# A helical minibinder for a cyanobacterial ribonuclease III family protein

The target was a ribonuclease III family protein from Cyanobacteriota, or possibly one domain of it. The binding site was mostly helical, with flanking loops, and mixed aromatic and aliphatic side chains with polar ones.

Target sequence: MAIEQNLGYFFFDKEILKQALTTPAYAIEHQLPGNQTVYQILGDRLIQMVVIELLIRYGYSEADDLESWLSQLVNPETLSQIAQFLQIDRFLRLSSDEQASDTLPDPAMLSATFQATIGGVYFDGGFRSASEVVKRLFESSFAQPEQE

The binder was a 72-residue minibinder that met the site with two helices.

Starting design: MSRTRRERRRERRERAAEKLLKFLERMIEFFANKIAANRGSPNSPEYAAAYARFLRIYEMVRRRREREEREQ

The predicted pose of the binder on its target:
Amino acid sequence: MAIEQNLGYFFFDKEILKQALTTPAYAIEHQLPGNQTVYQILGDRLIQMVVIELLIRYGYSEADDLESWLSQLVNPETLSQIAQFLQIDRFLRLSSDEQASDTLPDPAMLSATFQATIGGVYFDGGFRSASEVVKRLFESSFAQPEQE
Amino acid sequence: MSRTRRERRRERRERAAEKLLKFLERMIEFFANKIAANRGSPNSPEYAAAYARFLRIYEMVRRRREREEREQ
Repeated sequence: MAIEQNLGYFFFDKEILKQALTTPAYAIEHQLPGNQTVYQILGDRLIQMVVIELLIRYGYSEADDLESWLSQLVNPETLSQIAQFLQIDRFLRLSSDEQASDTLPDPAMLSATFQATIGGVYFDGGFRSASEVVKRLFESSFAQPEQE
Repeated sequence: MSRTRRERRRERRERAAEKLLKFLERMIEFFANKIAANRGSPNSPEYAAAYARFLRIYEMVRRRREREEREQ
């Protein structure tokens, strides 16, 4: 899938990726047993931990400075914009109501899905895989999508 | 012959700042392209806001690097 190419990670269990891309509303509408939320919770913490480590390595080691930069880089708006860069909005499984608009999905939904994708990488490939995906993003080592 | 601890720390910060700037440049470029390709669409204000956000963060990183260079 193109999203795996954008992440630089190919899932062993594709059902994990599908669940990470599944909103709660879609799961209810389609009577699915799972959705992105459990992966989102873990992914949120993983992203924060990895970004904190990178900021310290970048020299942002003063507590107030670190908190300020963390809030600029890890928040729903930034994460939703990263999700757009990764083209997550194209693969997100949305309920009928969620699809009714021809505008971008809500930033909270996009950020939650990016978080769930990282949590999914953890469950599929472990902490090292998840942390490397996040590091590659913030260190600009991702292969650029050539589409569009 | 080995570099001092202060020189190594400065070099690590400079390399790290460069990586962060490169990341921000990629995000700026991505949203600049979205603005150009989507003129007049309902999503155009969101792309412009994203562009401005990453540009502000980019300038904050740049100002920090310039300040550190002066304090050399």

All structures and binding effects here are computed estimates that only experiments could confirm. Each mutant was built from, and compared with, the working design, meaning the best one up to that point.

## Helix 1 and the target's aromatic surface

The first mutant combined R13L, F31Q and V61I, and was predicted to be very harmful. Binder Arg13 had rested against target Gly59, Phe31 against the target's Gln81 and Gln84, and Val61 against its Trp69. No reliable binding arrangement emerged, and with replacements spread across the interface, none could be blamed individually.

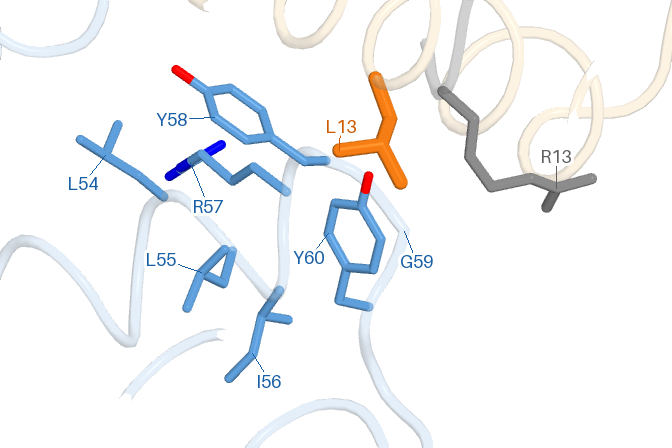
R13L laid onto the earlier pose near target Tyr58, Gly59 and Tyr60, with the old side chain gray, the new one orange and target residues blue. Dashes in these pictures mark polar contacts in a single prediction; the discussion ignores those that don't recur across predictions.

With A16K, F23H and F30N, the design underperformed badly in silico. Binder Ala16 had touched target Tyr58, while Phe23 lay on the target's Ile82, Leu137 and Phe138, and Phe30 on its Gln84 and Phe85. The complex could no longer be modelled convincingly, plausibly because charged and polar groups made poor partners for these largely nonpolar surfaces.

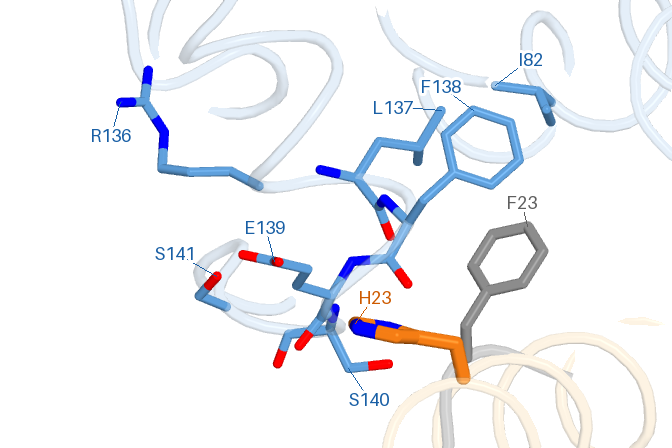
F23H laid onto the earlier pose near target Ile82, Leu137 and Phe138.

R13P with M27Q was far inferior by the score, and the binder's placement became uncertain. Proline cannot donate a backbone hydrogen bond and may have disturbed helix 1 beside target Gly59. Glutamine, meanwhile, put a polar amide where binder Met27 had nestled against target Ile82 and Phe85.

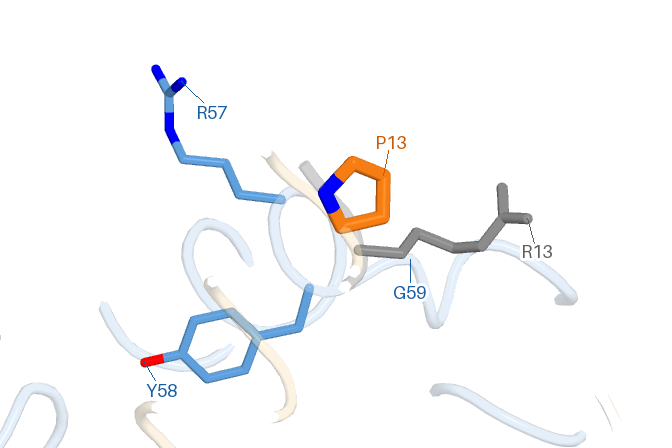
R13P laid onto the earlier pose beside target Arg57, Tyr58 and Gly59.

The pair F31W and F54V was predicted to destabilize the complex severely. The two binder phenylalanines had shared target Gln81, with Phe31 also reaching its Gln84 and Phe54 its Thr78. Enlarging one side chain and shrinking the other may have spoiled that fit, though no dependable model was available to show it.

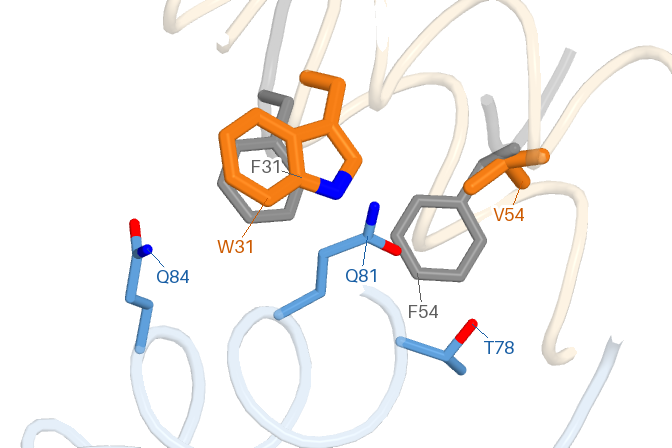
F31W and F54V with target Thr78, Gln81 and Gln84.

## The Leu104 loop and the rims of the site

A mutant carrying A16L, M27Q and E46W proved far inferior in silico, with no trustworthy bound structure. It added bulk against target Tyr58 and Leu104, which binder Ala16 and Glu46 had respectively touched. It also repeated the polar replacement at Met27, making that a suspect, although it was never tested alone.

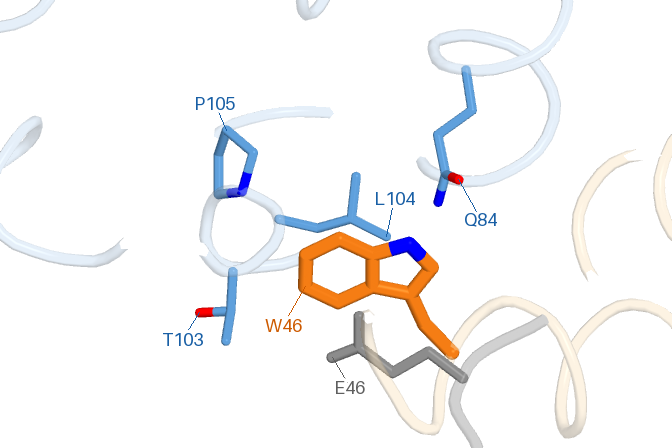
E46W laid onto the earlier pose near target Gln84, Thr103, Leu104 and Pro105.

N43L and V61A together were predicted to be harmful. Binder Asn43 had lain against target Thr103 and Leu104 and hydrogen-bonded to the Leu104 backbone, something a leucine side chain cannot do. Alanine also offered target Trp69 less surface than valine. The mutant's position was too uncertain to distinguish these effects.

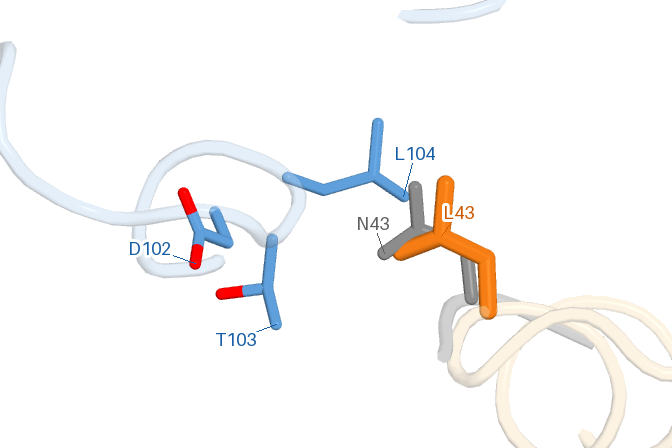
N43L beside target Asp102, Thr103 and Leu104.

Combining F30I, F31Y and E46F gave a large loss by the score and no credible docked arrangement. The binder lost a flat ring against target Gln84 and Phe85, gained a hydroxyl near target Gln81, and exchanged an acid for a ring beside target Leu104. Any of these could have mattered.

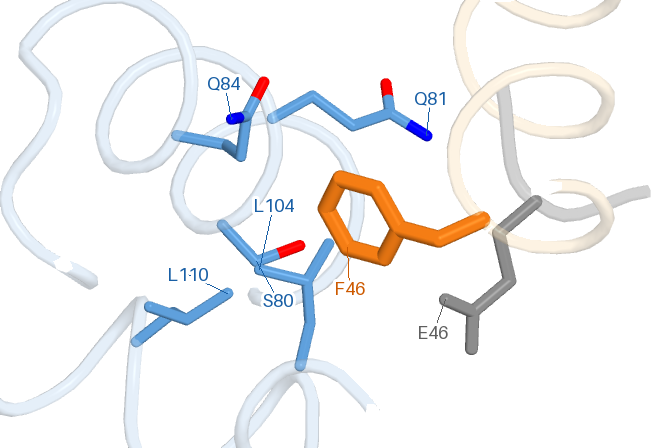
E46F near target Ser80, Gln81, Gln84 and Leu104.

The mutant with K19F, E46R and I57L outperformed the starting design in silico and became the working design. Binder Lys19 had contacted only target Glu139, whereas Phe19 also reached its Tyr58 and Phe138. Arg46 kept the contact with target Leu104, added Pro107, and hydrogen-bonded to the backbone of Leu104 and Pro105, as suits a long hydrogen-bond donor. Binder Leu57 settled against target Gln72, which isoleucine had only grazed. Each replacement could have contributed.

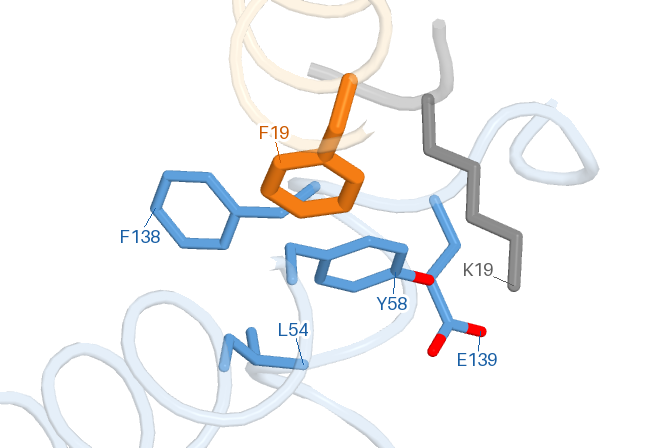
K19F among target Leu54, Tyr58, Phe138 and Glu139.

R26N alone was predicted to be harmless but no better, and was not kept. Binder Arg26 had hydrogen-bonded to the backbone of target Leu137, while the shorter asparagine merely brushed the target's Phe85 and Phe142. Binder Phe23 also lost touch with Leu137, so these contacts appeared dispensable in this setting.

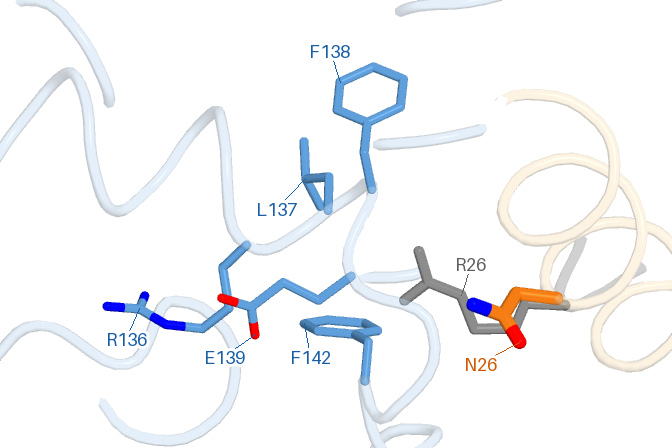
R26N near target Leu137, Phe138 and Phe142.

A16L, F30V and R46F were jointly predicted to be very harmful, and the binding geometry became unreliable. Binder Ala16 had sat close to target Tyr58 and Tyr60, with a backbone-to-backbone hydrogen bond to Tyr58, so leucine may have crowded that spot. Valine removed the ring facing target Phe85, and Phe46 could not make arginine's hydrogen bonds to the target loop.

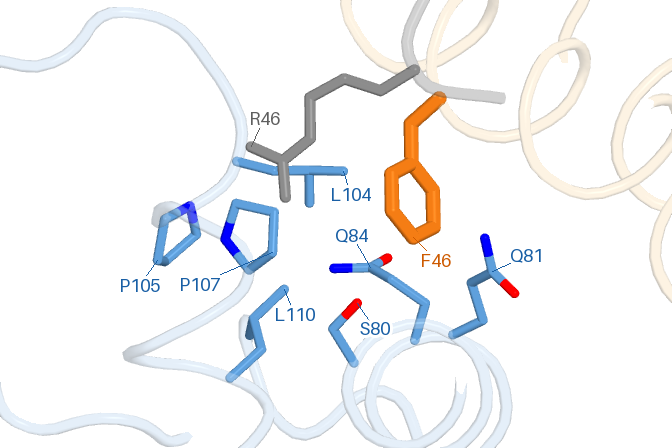
R46F near target Gln81, Gln84, Leu104, Pro105 and Pro107.

Two conservative-looking replacements, M27I and R64K, were predicted to destabilize the complex greatly. Binder Met27 had lain on target Phe85, and Arg64 had formed a salt bridge with target Asp65. Lysine preserved the charge, so suspicion fell somewhat more on isoleucine, which is branched and less adaptable than methionine. No firm model was obtained to check this.

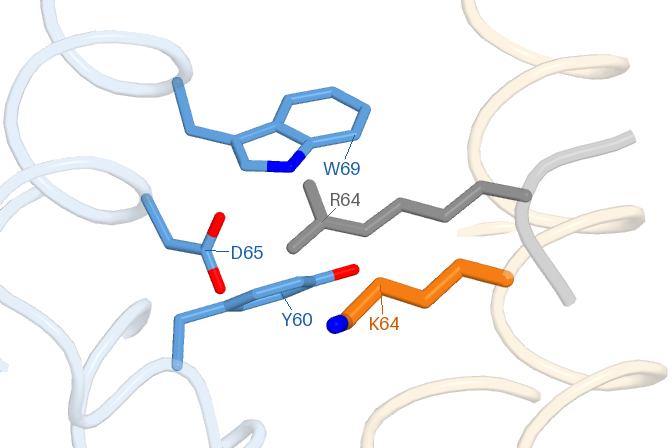
R64K near target Tyr60, Asp65 and Trp69.

P42G with R46D was inferior by the score. Binder Pro42, in the connecting loop, had touched target Thr103, and Arg46 had held the backbone of target Leu104 and Pro105. Neither new residue made a lasting contact, and binder Asn43 lost its hold on the same target loop. Binder Arg53 gained packing on target Thr78, apparently too little to offset that release.

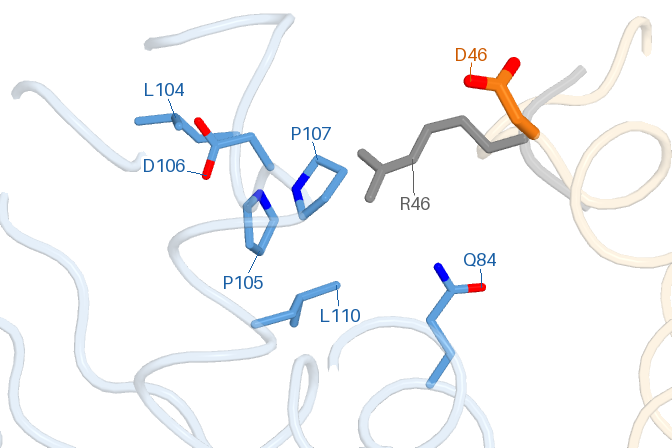
R46D facing target Leu104, Pro105, Asp106 and Pro107.

## Around target Trp69, Gln72 and Gln81

V61A and R64Q were predicted to be helpful as a pair, and both entered the working design. Binder Ala61 still touched target Trp69, while Gln64 traded the salt bridge with target Asp65 for a hydrogen bond to Trp69. Binder Leu24 gained contact with Trp69 and Met27 with target Ile82, although Phe23 slipped off target Leu137. Smaller side chains may have let the binder settle differently. The result also pointed toward N43L as the trouble in the earlier mutant containing V61A.

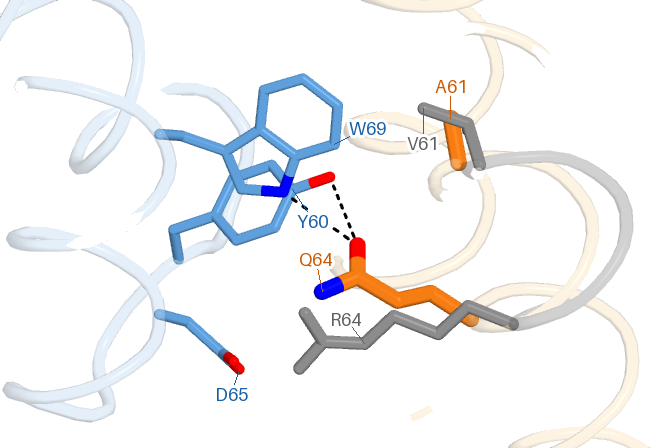
R64Q and V61A near target Tyr60, Asp65 and Trp69.

The single replacement L57Q underperformed sharply in silico. Binder Leu57 had packed against target Trp69 and Gln72, and with glutamine no convincing complex was found. Because nothing else changed, this was good evidence that the position preferred a nonpolar side chain, probably because burying an amide costs hydrogen bonds to water.

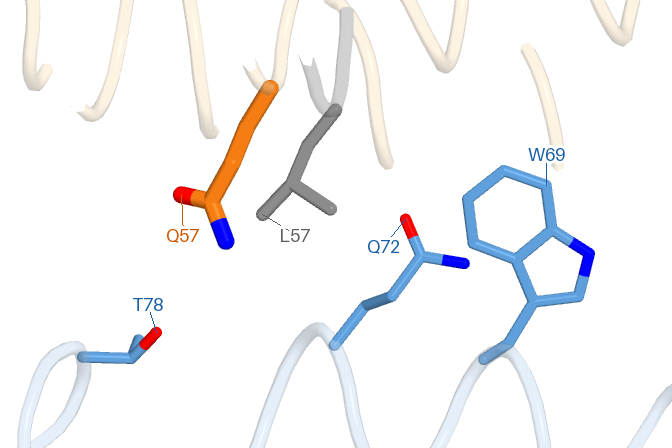
L57Q beside target Trp69, Gln72 and Thr78.

F19H, F23V and R46Y made a mutant that was far inferior by the score and could not be placed reliably. Binder Phe19 had covered the target's Leu54, Tyr58, Phe138 and Glu139, and Phe23 its Leu73, Ile82 and Phe138. A more polar ring and a smaller side chain probably weakened this hydrophobic cluster, while tyrosine displaced the arginine bonded to the target's Leu104 loop.

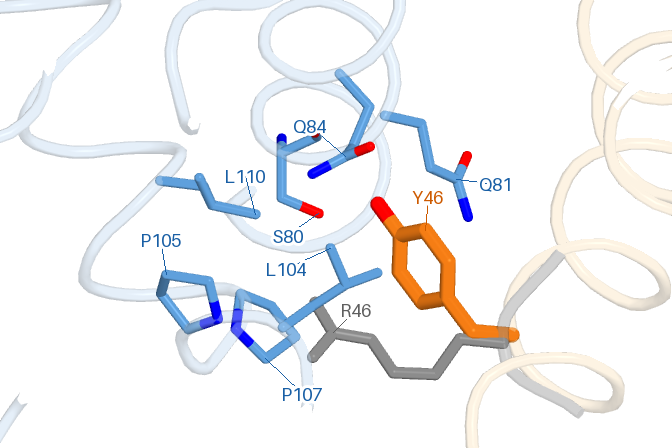
R46Y near target Gln81, Gln84, Leu104 and Pro107.

On its own, R53N was predicted to stabilize the complex, and it was carried forward. Binder Arg53 had made a salt bridge with target Glu77 and hydrogen bonds to the target's Thr78, Gln81 and Gln72 backbone. Asn53 retained the bonds to Thr78 and Gln81 and packed against Gln81. Binder Arg56 and Met60 now engaged target Gln72, while a few helix 1 contacts came or went. The compact amide seemingly kept the useful bonds and made room for its neighbors.

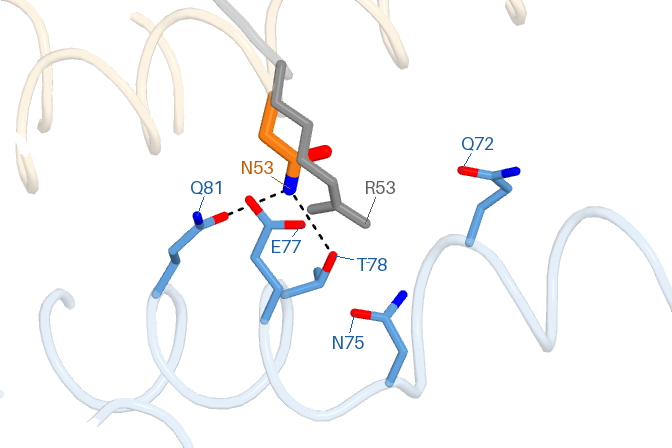
R53N among target Gln72, Glu77, Thr78 and Gln81.

## The Tyr58 and Leu104 ends of the interface

A16G, F19M and R46F together were superior by the score and became part of the working design. Binder Gly16 only skimmed target Tyr58 and Tyr60, giving up alanine's packing and backbone bond. However, binder Arg13 gained a hydrogen bond to the target Gly59 backbone and packed on target Tyr60, to which the Ala17 backbone also bonded. Met19 kept phenylalanine's partners. Phe46 exchanged hydrogen bonds to the loop for packing across target Gln81, Gln84 and Leu104. Its presence here suggested that the earlier Phe46 mutants had suffered from their other replacements or their different backgrounds.

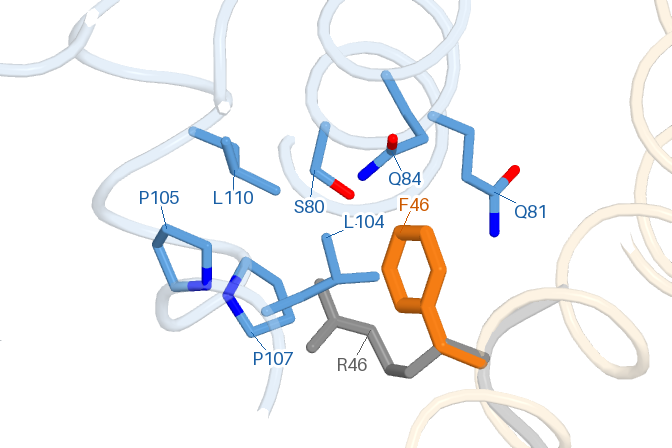
R46F beside target Gln81, Gln84 and Leu104.

M19F, E25S and F46R were predicted to be harmful in combination. Binder Phe19 met the same target residues as methionine, Arg46 regained its bonds to the loop, and position 25 had no stable target contact either way. Yet binder Arg13 and Ala17 lost their contacts with target Tyr60, and Arg13 its salt bridge to target Asp65. Gly16 remained, suggesting that it had not produced the preceding gain alone, although E25S clouded the comparison.

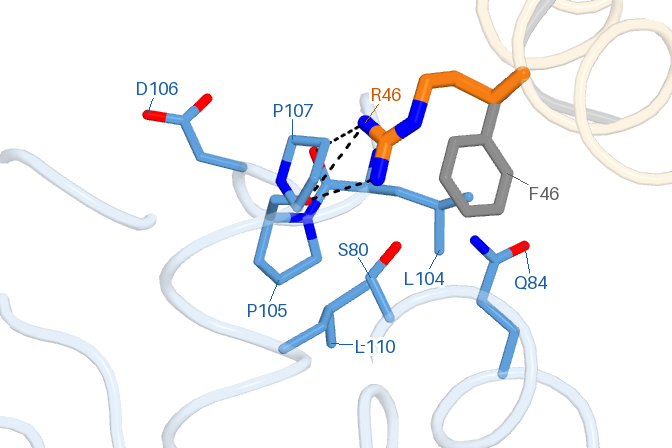
F46R near target Gln84, Leu104, Pro105 and Pro107.

The combination F30Q, N43Y and A50V underperformed heavily in silico, leaving the bound arrangement in doubt. It removed the binder's ring against target Phe85, replaced the amide bonded to the target Leu104 backbone, and added a branched side chain where Ala50 had fitted against target Gln81. Lost contacts and crowding were both plausible causes.

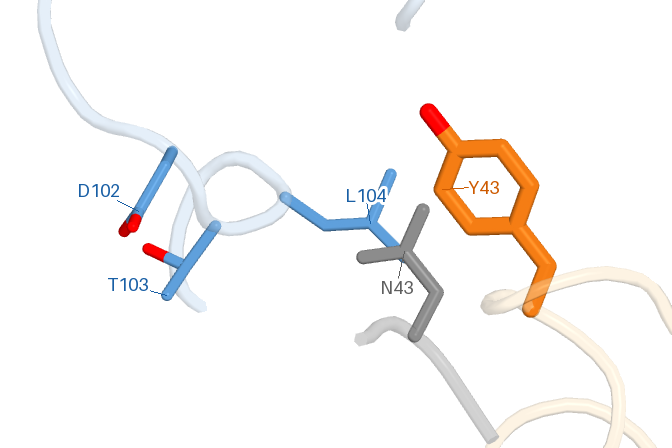
N43Y beside target Asp102, Thr103 and Leu104.

## The whole interface

The best design was the mutant that introduced A16G, F19M and R46F. Relative to the start, it carried A16G, K19M, E46F, R53N, I57L, V61A and R64Q. It was far superior by the score, and its interface was predicted with confidence.

Final design: MSRTRRERRRERRERGAEMLLKFLERMIEFFANKIAANRGSPNSPFYAAAYANFLRLYEMARRQREREEREQ

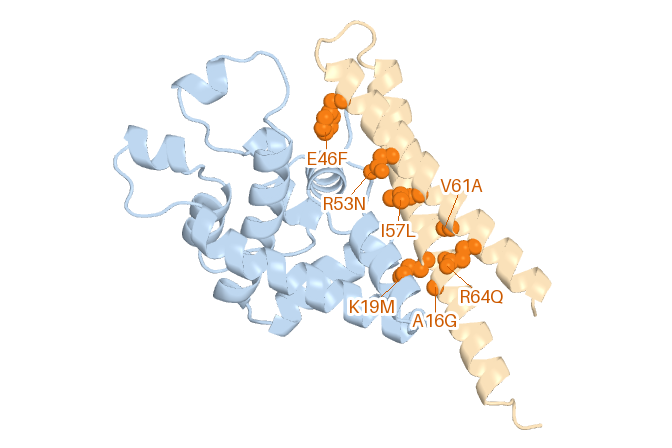
The whole final complex, with the target pale blue, the binder pale orange and side chains that differ from the start shown as orange spheres.

On binder helix 1, the predictions favored a nonpolar face: Met19 and Phe23 around target Phe138, Met27 and Phe30 on target Phe85, and Phe31 against target Gln81 and Gln84. They also favored a very small residue at position 16, with Arg13 reaching the target's Gly59, Tyr60 and Asp65. These preferences came from combined replacements and remained tentative.

On helix 2, the clearest evidence supported nonpolar Leu57 beside target Gln72 and the short amide of Asn53 at target Thr78 and Gln81. The predictions also favored Asn43 bonding to the target Leu104 backbone, Phe46 bridging that loop and the target's Gln81 and Gln84, Phe54 on target Thr78 and Gln81, and small Ala61 with neutral Gln64 at target Trp69.

The computed results argued against a polar side chain at binder position 57 and, less directly, against bulk at 16, an acid at 46, and replacing Phe23, Met27, Phe30, Phe31 or Asn43. Overall, they favored close nonpolar packing with well-placed hydrogen bonds, even at the cost of a salt bridge.